The target is Csm2, a CRISPR system Cms protein from Methanospirillum.

Target sequence: MMTERPKWNKGTGNNYQSNSPGYNKSYQKPYKKDVNDSYFSDIIEKELEKIRNITHLSELNINEVTRENGIAETLAKSFKEDLNSNQLRKIFDTIISNQERLKNYGWEAIESDFYMIRPNLAYAKARNLIPEGFFLLVELCCKKIRVTDDLKQTIKNYDRFVELMQAIVAYNKYHKN

Starting minibinder: SLSEEQKEELRWVLRILYDVRRRWEAQNAALEEAAGSLSEEERELAAQSARAIQELRSYHEEMLRQ

A model of the two together, with the target as the first chain:
């Protein structure tokens, strides 16, 4: 199905050629635009890796999220832009309001609004209203919420999502002004 | 002096921080109920979080009062 497009190369038949960039060790050096961006990207990526390495978002310990120099503070200090735009507030209010609807009426009650979080954030990112690291964080967290059809587990994951987002906003406001 | 928009932003952040404290309390109560008692390490992490949440609330309350 998806072959993409292999790079084709020379030398042989009708194919690809073997000589796509995959032959060399180009992966040894990350493809980054700027050294300063590399430093902040590394800090953000370390925190994202903690989330990537769990299955359910509720596996993040609440005290590791909220403590001094924990997950939320580290991310909030590392984002280069302010998180307090009016557009972000609207998205954040939707995230919070979905929590009660999820608890009272189940996944189907919020499913459409939940799947609109990513496009709304992508639009905000394209307008430079939020940092790319924040967009990547939310995209990753959303993959850890409805992992299975277990509503009780989904609610625990969503609770942690709200807890992490609230802590990040509070720390970002504290450190950026 | 703060604009009305800046004051409204601080009020919004303070509402978030009151929610953060309430949720944090509920989660730690659930941890303690499930385990019977918190370990020394977990108590230290909880103390760090409590101080951080209180510091954040105090900072934003003071900003709004000015």
């Amino acid at each position: 199905m998806m072959t993409e497009r292999p790079k084709w190369n020379k030398g042989t038949g009708n194919n690809y050629q073997s000589n796509s960039p995959g032959y060399n060790k180009s992966y040894q050096k990350p493809y980054k635009k700027d050294v300063n961006d590399s430093y902040f990207s590394d800090i953000i990526e370390k925190e994202l890796e903690k989330i990537r390495n769990i299955t359910h978002l509720s596996e993040l310990n609440i005290n590791e999220v909220t403590r001094e120099n924990g997950i939320a503070e580290t991310l909030a200090k590392s984002f280069k832009e302010d998180l307090n735009s009016n557009q972000l507030r609207k998205i954040f209010d939707t995230i919070i309001s979905n929590q009660e609807r999820l608890k009272n009426y189940g996944w189907e009650a919020i499913e459409s609004d939940f799947y609109m979080i990513r496009p709304n954030l992508a639009y905000a990112k394209a307008r430079n209203l939020i940092p790319e690291g924040f967009f990547l964080l939310v995209e990753l967290c959303c993959k850890k919420i409805r992992v299975t059809d277990d509503l009780k587990q989904t609610i625990k994951n969503y609770d942690r999502f709200v807890e992490l987002m609230q802590a990040i906003v509070a720390y970002n406001k504290y450190h950026k002004n | 002096s703060l604009s009305e928009e800046q004051k409204e932003e601080l009020r919004w952040v303070l509402r978030i921080l009151y929610d953060v404290r309430r949720r944090w309390e509920a989660q730690n109560a659930a941890l303690e109920e499930a385990a019977g008692s918190l370990s020394e390490e977990e108590r230290e992490l909880a103390a760090q979080s409590a101080r951080a949440i209180q510091e954040l609330r105090s900072y934003h309350e003071e900003m709004l009062r000015q």

All structures here are modelled, and every effect on binding comes from a computed score for the interface rather than from an experiment.

The first candidate swaps Glu42 to Ser in the binder's second helix, and predicted affinity is far lower. Glu42 hydrogen bonds to the target's Asn61 and Asn63, whereas with serine the binder cannot be placed reliably at all. Serine may be too short to reach those amides. The starting design remains the reference, the best so far, on which each candidate is built.

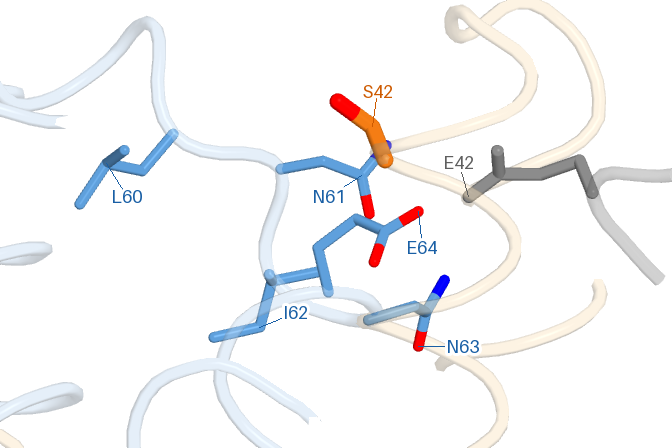
Glu42 to Ser, overlaid on the reference pose near target Asn61 and Asn63, with the old side chain gray, the new one orange and target residues blue. In every panel, a dashed line is a polar contact in that particular model; the description keeps to bonds found in a majority of the models.

Ser49 to Gly, on the same helix, is also predicted to weaken binding greatly. The serine rests against the target's Thr66 and Arg67, hydrogen bonding to Thr66 and to the backbone of Asn63 and Arg67. The glycine version has no trustworthy pose, perhaps because glycine leaves a gap and makes the helix more flexible.

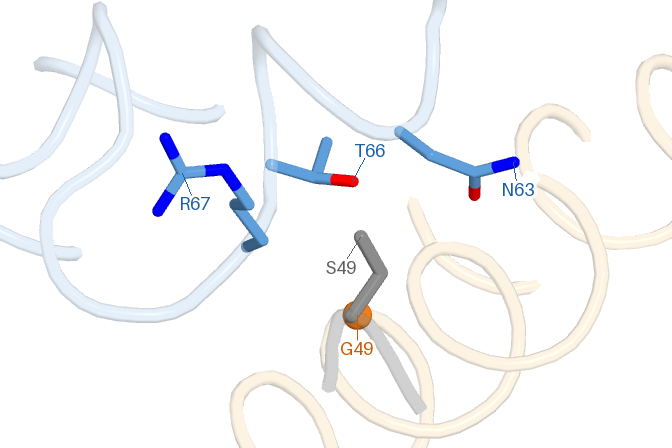
Ser49 to Gly, overlaid on the reference pose, with target Asn63, Thr66 and Arg67.

In the binder's first helix, Val13 to Phe brings a large predicted loss. Valine lies against the target's Lys173, and phenylalanine keeps that contact while also reaching Asn84 and Val169. The added contacts do not explain the loss, though the ring may be too bulky to sit comfortably here.

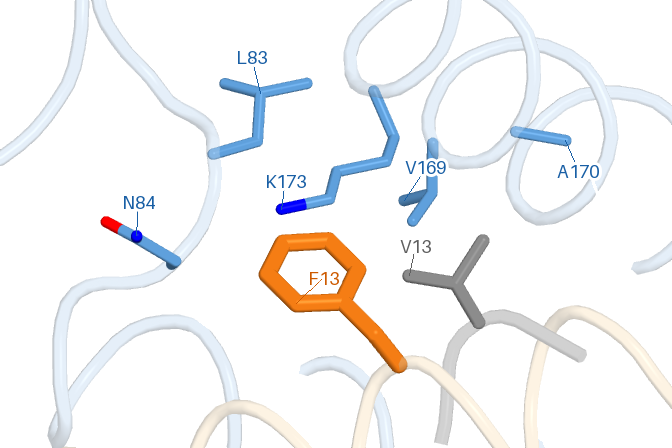
Val13 to Phe among target Asn84, Val169 and Lys173.

A helical turn earlier, Glu9 to Val leaves predicted affinity about the same. The salt bridge to the target's Lys173 goes, but valine still touches that lysine and also meets Asn84. Elsewhere, the binder's Glu55 and Tyr59 settle against the target's Tyr174 and Asn177, respectively. The salt bridge looks dispensable, but without a gain the swap is not kept.

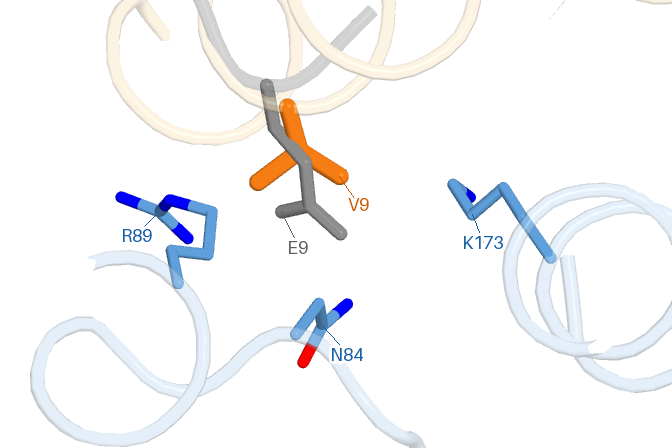
Val in place of Glu9, beside target Asn84 and Lys173.

With Ala46 to Glu, the candidate is far inferior by the score. This alanine in the second helix only grazes the target's Asn63, and the glutamate version finds no dependable binding position. A faint contact need not mean spare room, and a longer, charged side chain may crowd this spot.

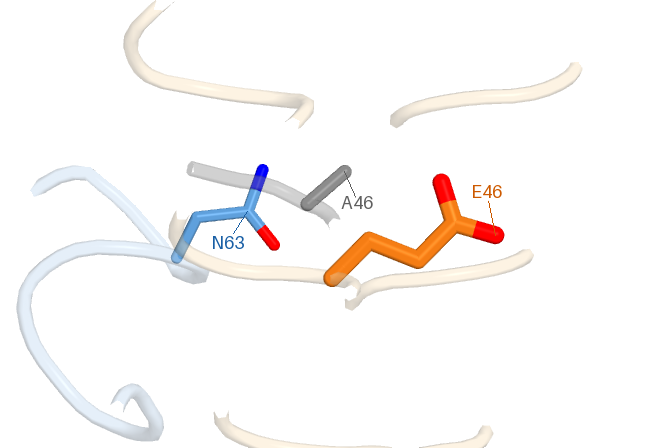
Ala46 to Glu, overlaid on the reference pose next to target Asn63.

Gln48 to Pro is predicted to weaken binding sharply. Glutamine leans on the target's Arg67, while proline leaves the complex too uncertain to read contacts from. Proline cannot donate the backbone hydrogen bond a helix relies on, so it probably distorts this stretch of the second helix.

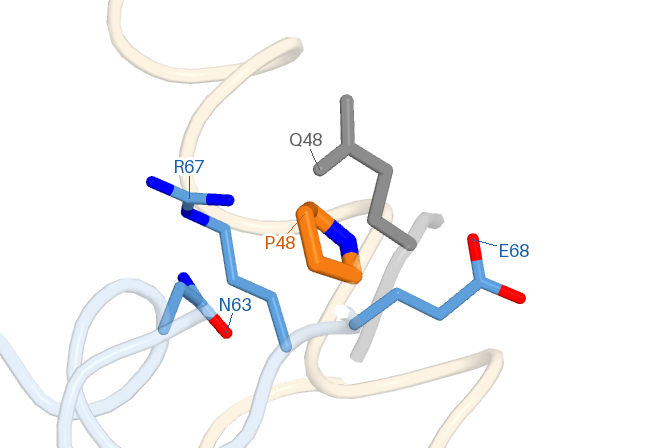
Gln48 to Pro, overlaid on the reference pose, with target Asn63, Arg67 and Glu68.

Farther along that helix, Glu55 to Lys yields a predicted gain. Glutamate hydrogen bonds to the target's Tyr174, whereas lysine forms a salt bridge with Glu68 in a target loop. Offering that acidic residue an opposite charge is the likely benefit. Meanwhile, the binder's Asp19 takes over from its Arg23 in hydrogen bonding to the target's Gln166. This candidate becomes the reference.

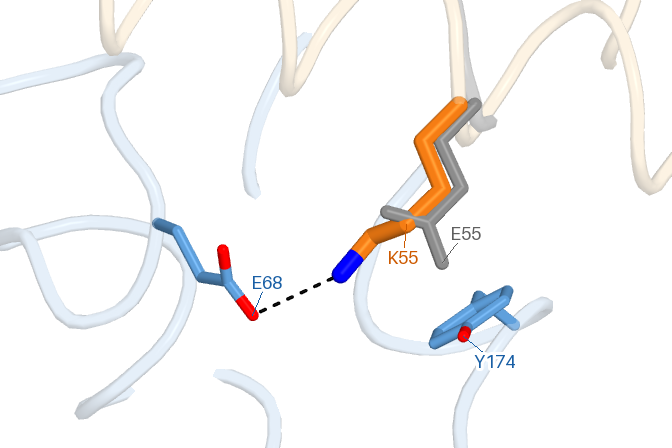
Glu55 to Lys, with target Glu68 and Tyr174.

Back on the first helix, Val20 to Leu is superior by the score. Valine reaches only the target's Gln166, but leucine also nestles against Thr66, Glu163 and Ala167. The longer side chain seems to fill space that valine leaves empty, outweighing a lost hydrogen bond between the binder's Ser49 and the target's Asn63. The reference now carries both Leu20 and Lys55.

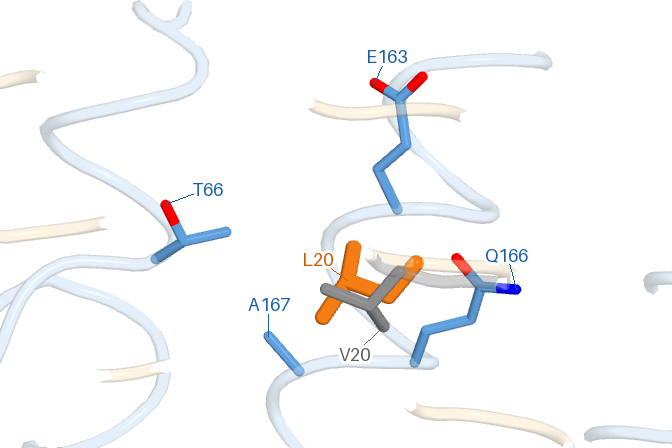
Val20 to Leu, with the previous binder overlaid on the new pose, among target Thr66, Glu163, Gln166 and Ala167.

His60 to Val, late in the second helix, makes little difference to predicted affinity. Histidine sits against the target's Tyr174, while valine has no lasting contact, and the binder's Leu10 picks up the target's Lys173. Either the histidine contributes little or the new contact compensates. The reference keeps His60.

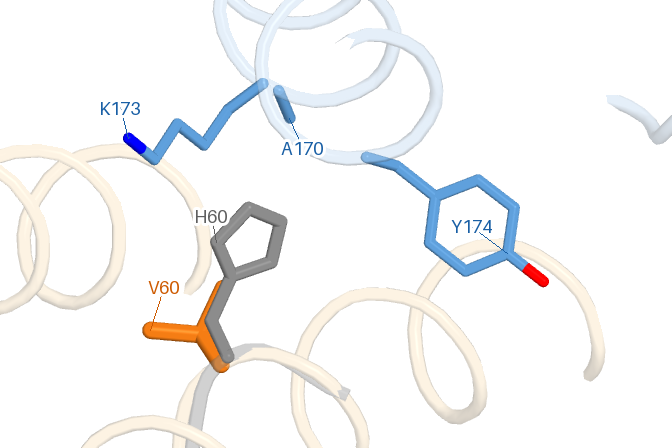
His60 to Val near target Ala170, Lys173 and Tyr174.

The candidate with Ala35 to Gln is level with the reference by the score. Neither side chain at this first-helix position holds a contact with the target, which probably explains the tolerance. The binder's Gln48 loses touch with the target's Arg67, at no evident cost.

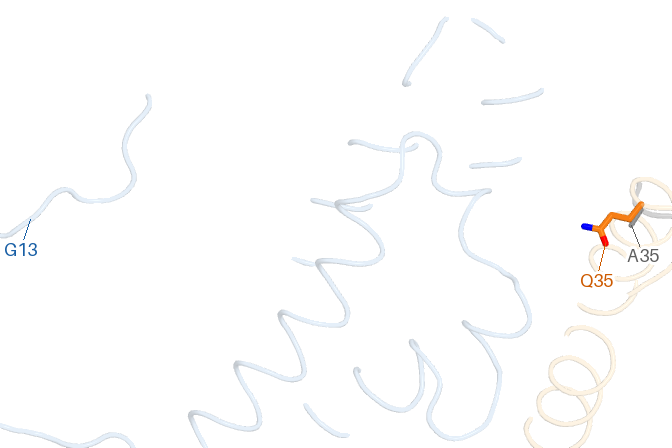
Ala35 to Gln, shown with target Gly13.

Swapping Trp24 to Gln, also in the first helix, gives neither a predicted gain nor a loss. Glutamine preserves the tryptophan's hydrogen bond to the target's Asn63 and adds contact with Ile62, suggesting that the large ring is optional. Other contacts shuffle: the binder's Arg23 gains a salt bridge to the target's Glu163, while its Gln48 and Ser49 lose some of their hold. Trp24 stays.

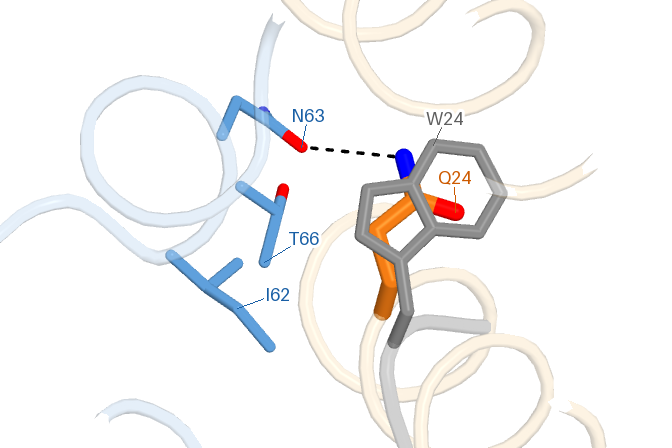
Trp24 to Gln, with target Ile62, Asn63 and Thr66.

Predicted binding is essentially unchanged by Ser39 to Gly. The position lies in the loop joining the binder's helices and makes no persistent target contact before or after. Loops generally accommodate glycine more easily than helices do.

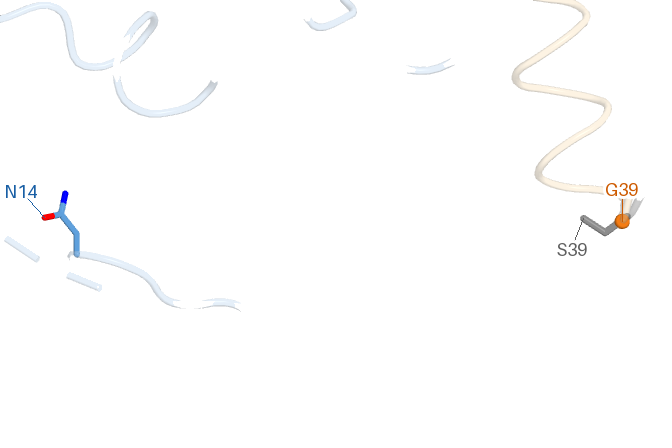
Ser39 to Gly, shown with target Asn14.

Arg15 to His comes out about even by the score. This first-helix arginine sits near the target's Arg89, positive beside positive, and histidine removes that pairing without forming a stable contact of its own. The repulsion is presumably mild, since flexible side chains can turn toward water. The swap is set aside.

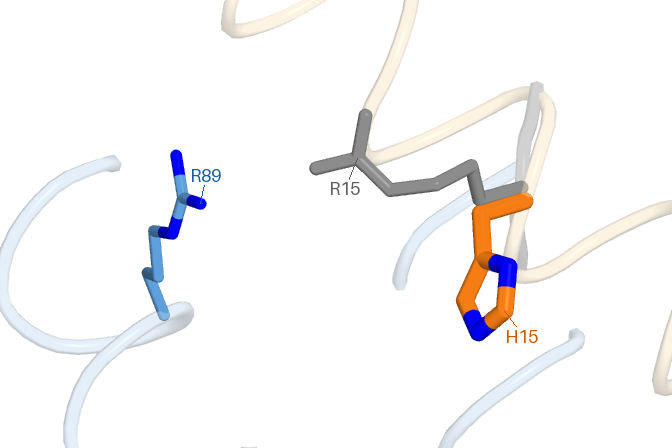
Arg15 to His beside target Arg89.

Reversing a charge with Glu9 to Lys also has no clear effect on predicted affinity. The salt bridge and close contact with the target's Lys173 disappear, and the new lysine only brushes Ser85. With valine tolerated too, position 9 appears to matter less than its salt bridge would suggest.

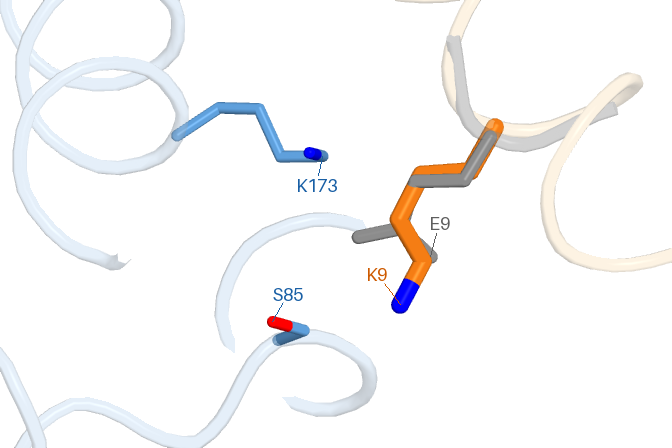
Glu9 to Lys, with target Ser85 and Lys173.

Ala52 to Gly, in the second helix, roughly ties with the reference by the score. Alanine fits against the target's Arg67 and Glu68, while glycine only skims Thr66, Glu68 and Tyr171. The binder's Gln27 and Ser49 lose hydrogen bonds, but its Arg51 and Lys55 gain salt bridges to the target's Glu68 and Glu73, respectively. These changes may cancel out, and Ala52 is retained.

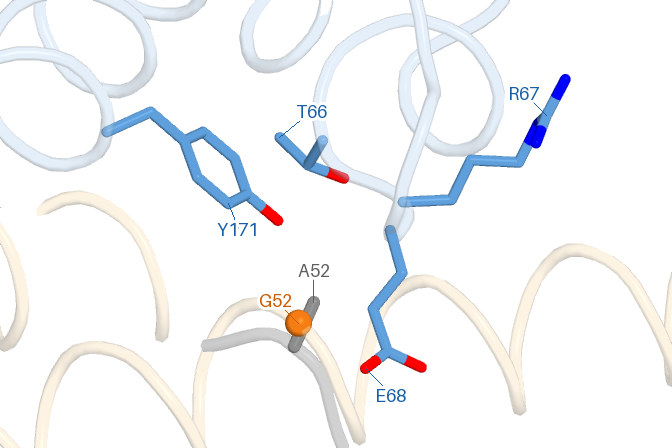
Ala52 to Gly among target Thr66, Arg67, Glu68 and Tyr171.

For Ser49 to Ala, predicted affinity holds steady. Alanine gives up the serine's hydrogen bonds but stays snug against the target's Asn63, Thr66 and Arg67. Set beside the large loss with glycine, this suggests that filling the space and supporting the helix matter more than the hydroxyl, although glycine was tried on an earlier reference. Ser49 remains.

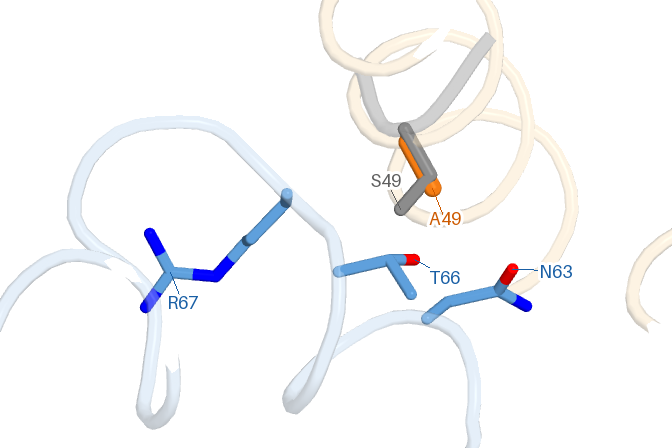
Ser49 to Ala against target Asn63, Thr66 and Arg67.

In the first helix, Gln27 to Lys is predicted neither to strengthen nor to weaken binding appreciably. Glutamine hydrogen bonds to the target's Arg160 and Glu163. Lysine instead forms salt bridges with Asp159 and Glu163 and keeps the contact with Ile62, while the binder's Arg23 also pairs with Asp159. One polar arrangement seems about as good as the other, so the reference stands.

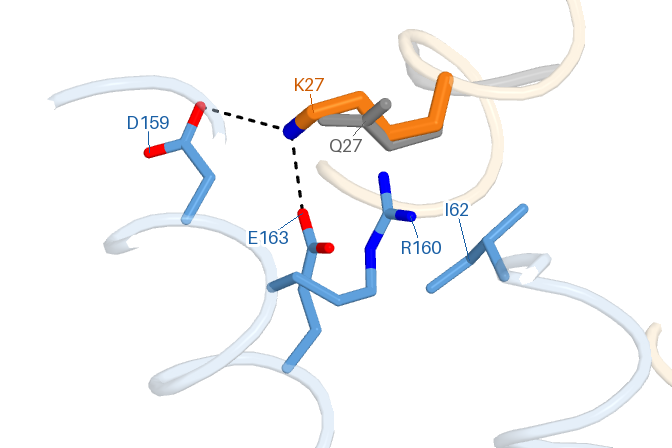
Gln27 to Lys, with target Ile62, Asp159, Arg160 and Glu163.

Leu20 to His leaves the candidate comparable to the reference by the score. Histidine loses leucine's contact with the target's Ala167, but still lies against Glu163 and Gln166 and hydrogen bonds to Thr66, Gln166 and the Glu163 backbone. Both residues are larger than valine, so this partly polar site seems to reward reach, whether hydrophobic or hydrogen bonding. Leu20 is kept.

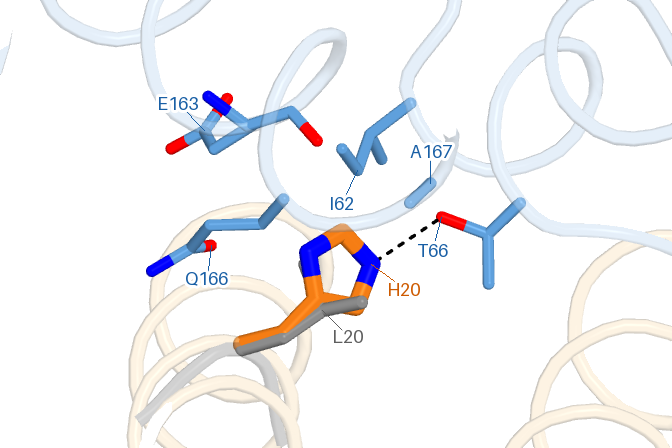
Leu20 to His among target Ile62, Thr66, Glu163, Gln166 and Ala167.

The best design overall carries Val20 to Leu and Glu55 to Lys. It is far superior to the starting design by the score, and its interface is predicted with confidence.

Final minibinder: SLSEEQKEELRWVLRILYDLRRRWEAQNAALEEAAGSLSEEERELAAQSARAIQKLRSYHEEMLRQ

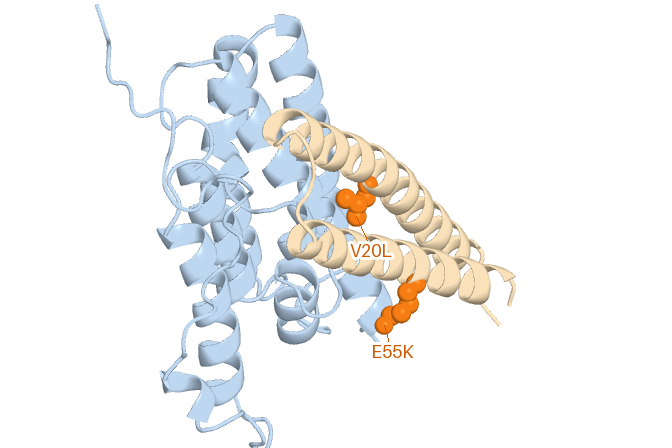
The whole final complex, with the target pale blue, the binder pale orange and the side chains that differ from the start as orange spheres.

Against Csm2, the predictions favor a binder whose two helices carry well-fitted side chains. Position 20 does best with something larger than valine, either leucine or histidine, reaching the target's Thr66, Glu163 and Gln166. Position 55 favors a positive lysine opposite the target's Glu68. The binder's Trp12, Ile16, Leu17, Leu56 and Tyr59 supply hydrophobic contact across the target's Phe92, Val169, Ala170, Tyr171 and Tyr174, though no swap tests their importance.

Near the target's Asn63, Thr66 and Arg67, the predictions favor an intact second helix, with alanine at binder position 46 and serine or alanine at 49. Glu42 is worth keeping over serine, even though its original hydrogen bonds are not among the final contacts. Positions 24 and 27 accept other side chains that maintain polar contact, and positions 9, 15, 35, 39, 52 and 60 tolerate the swaps tried. The predictions argue against a bulky ring at 13, glutamate at 46, proline at 48 and glycine at 49, and they do not reward every added contact or salt bridge.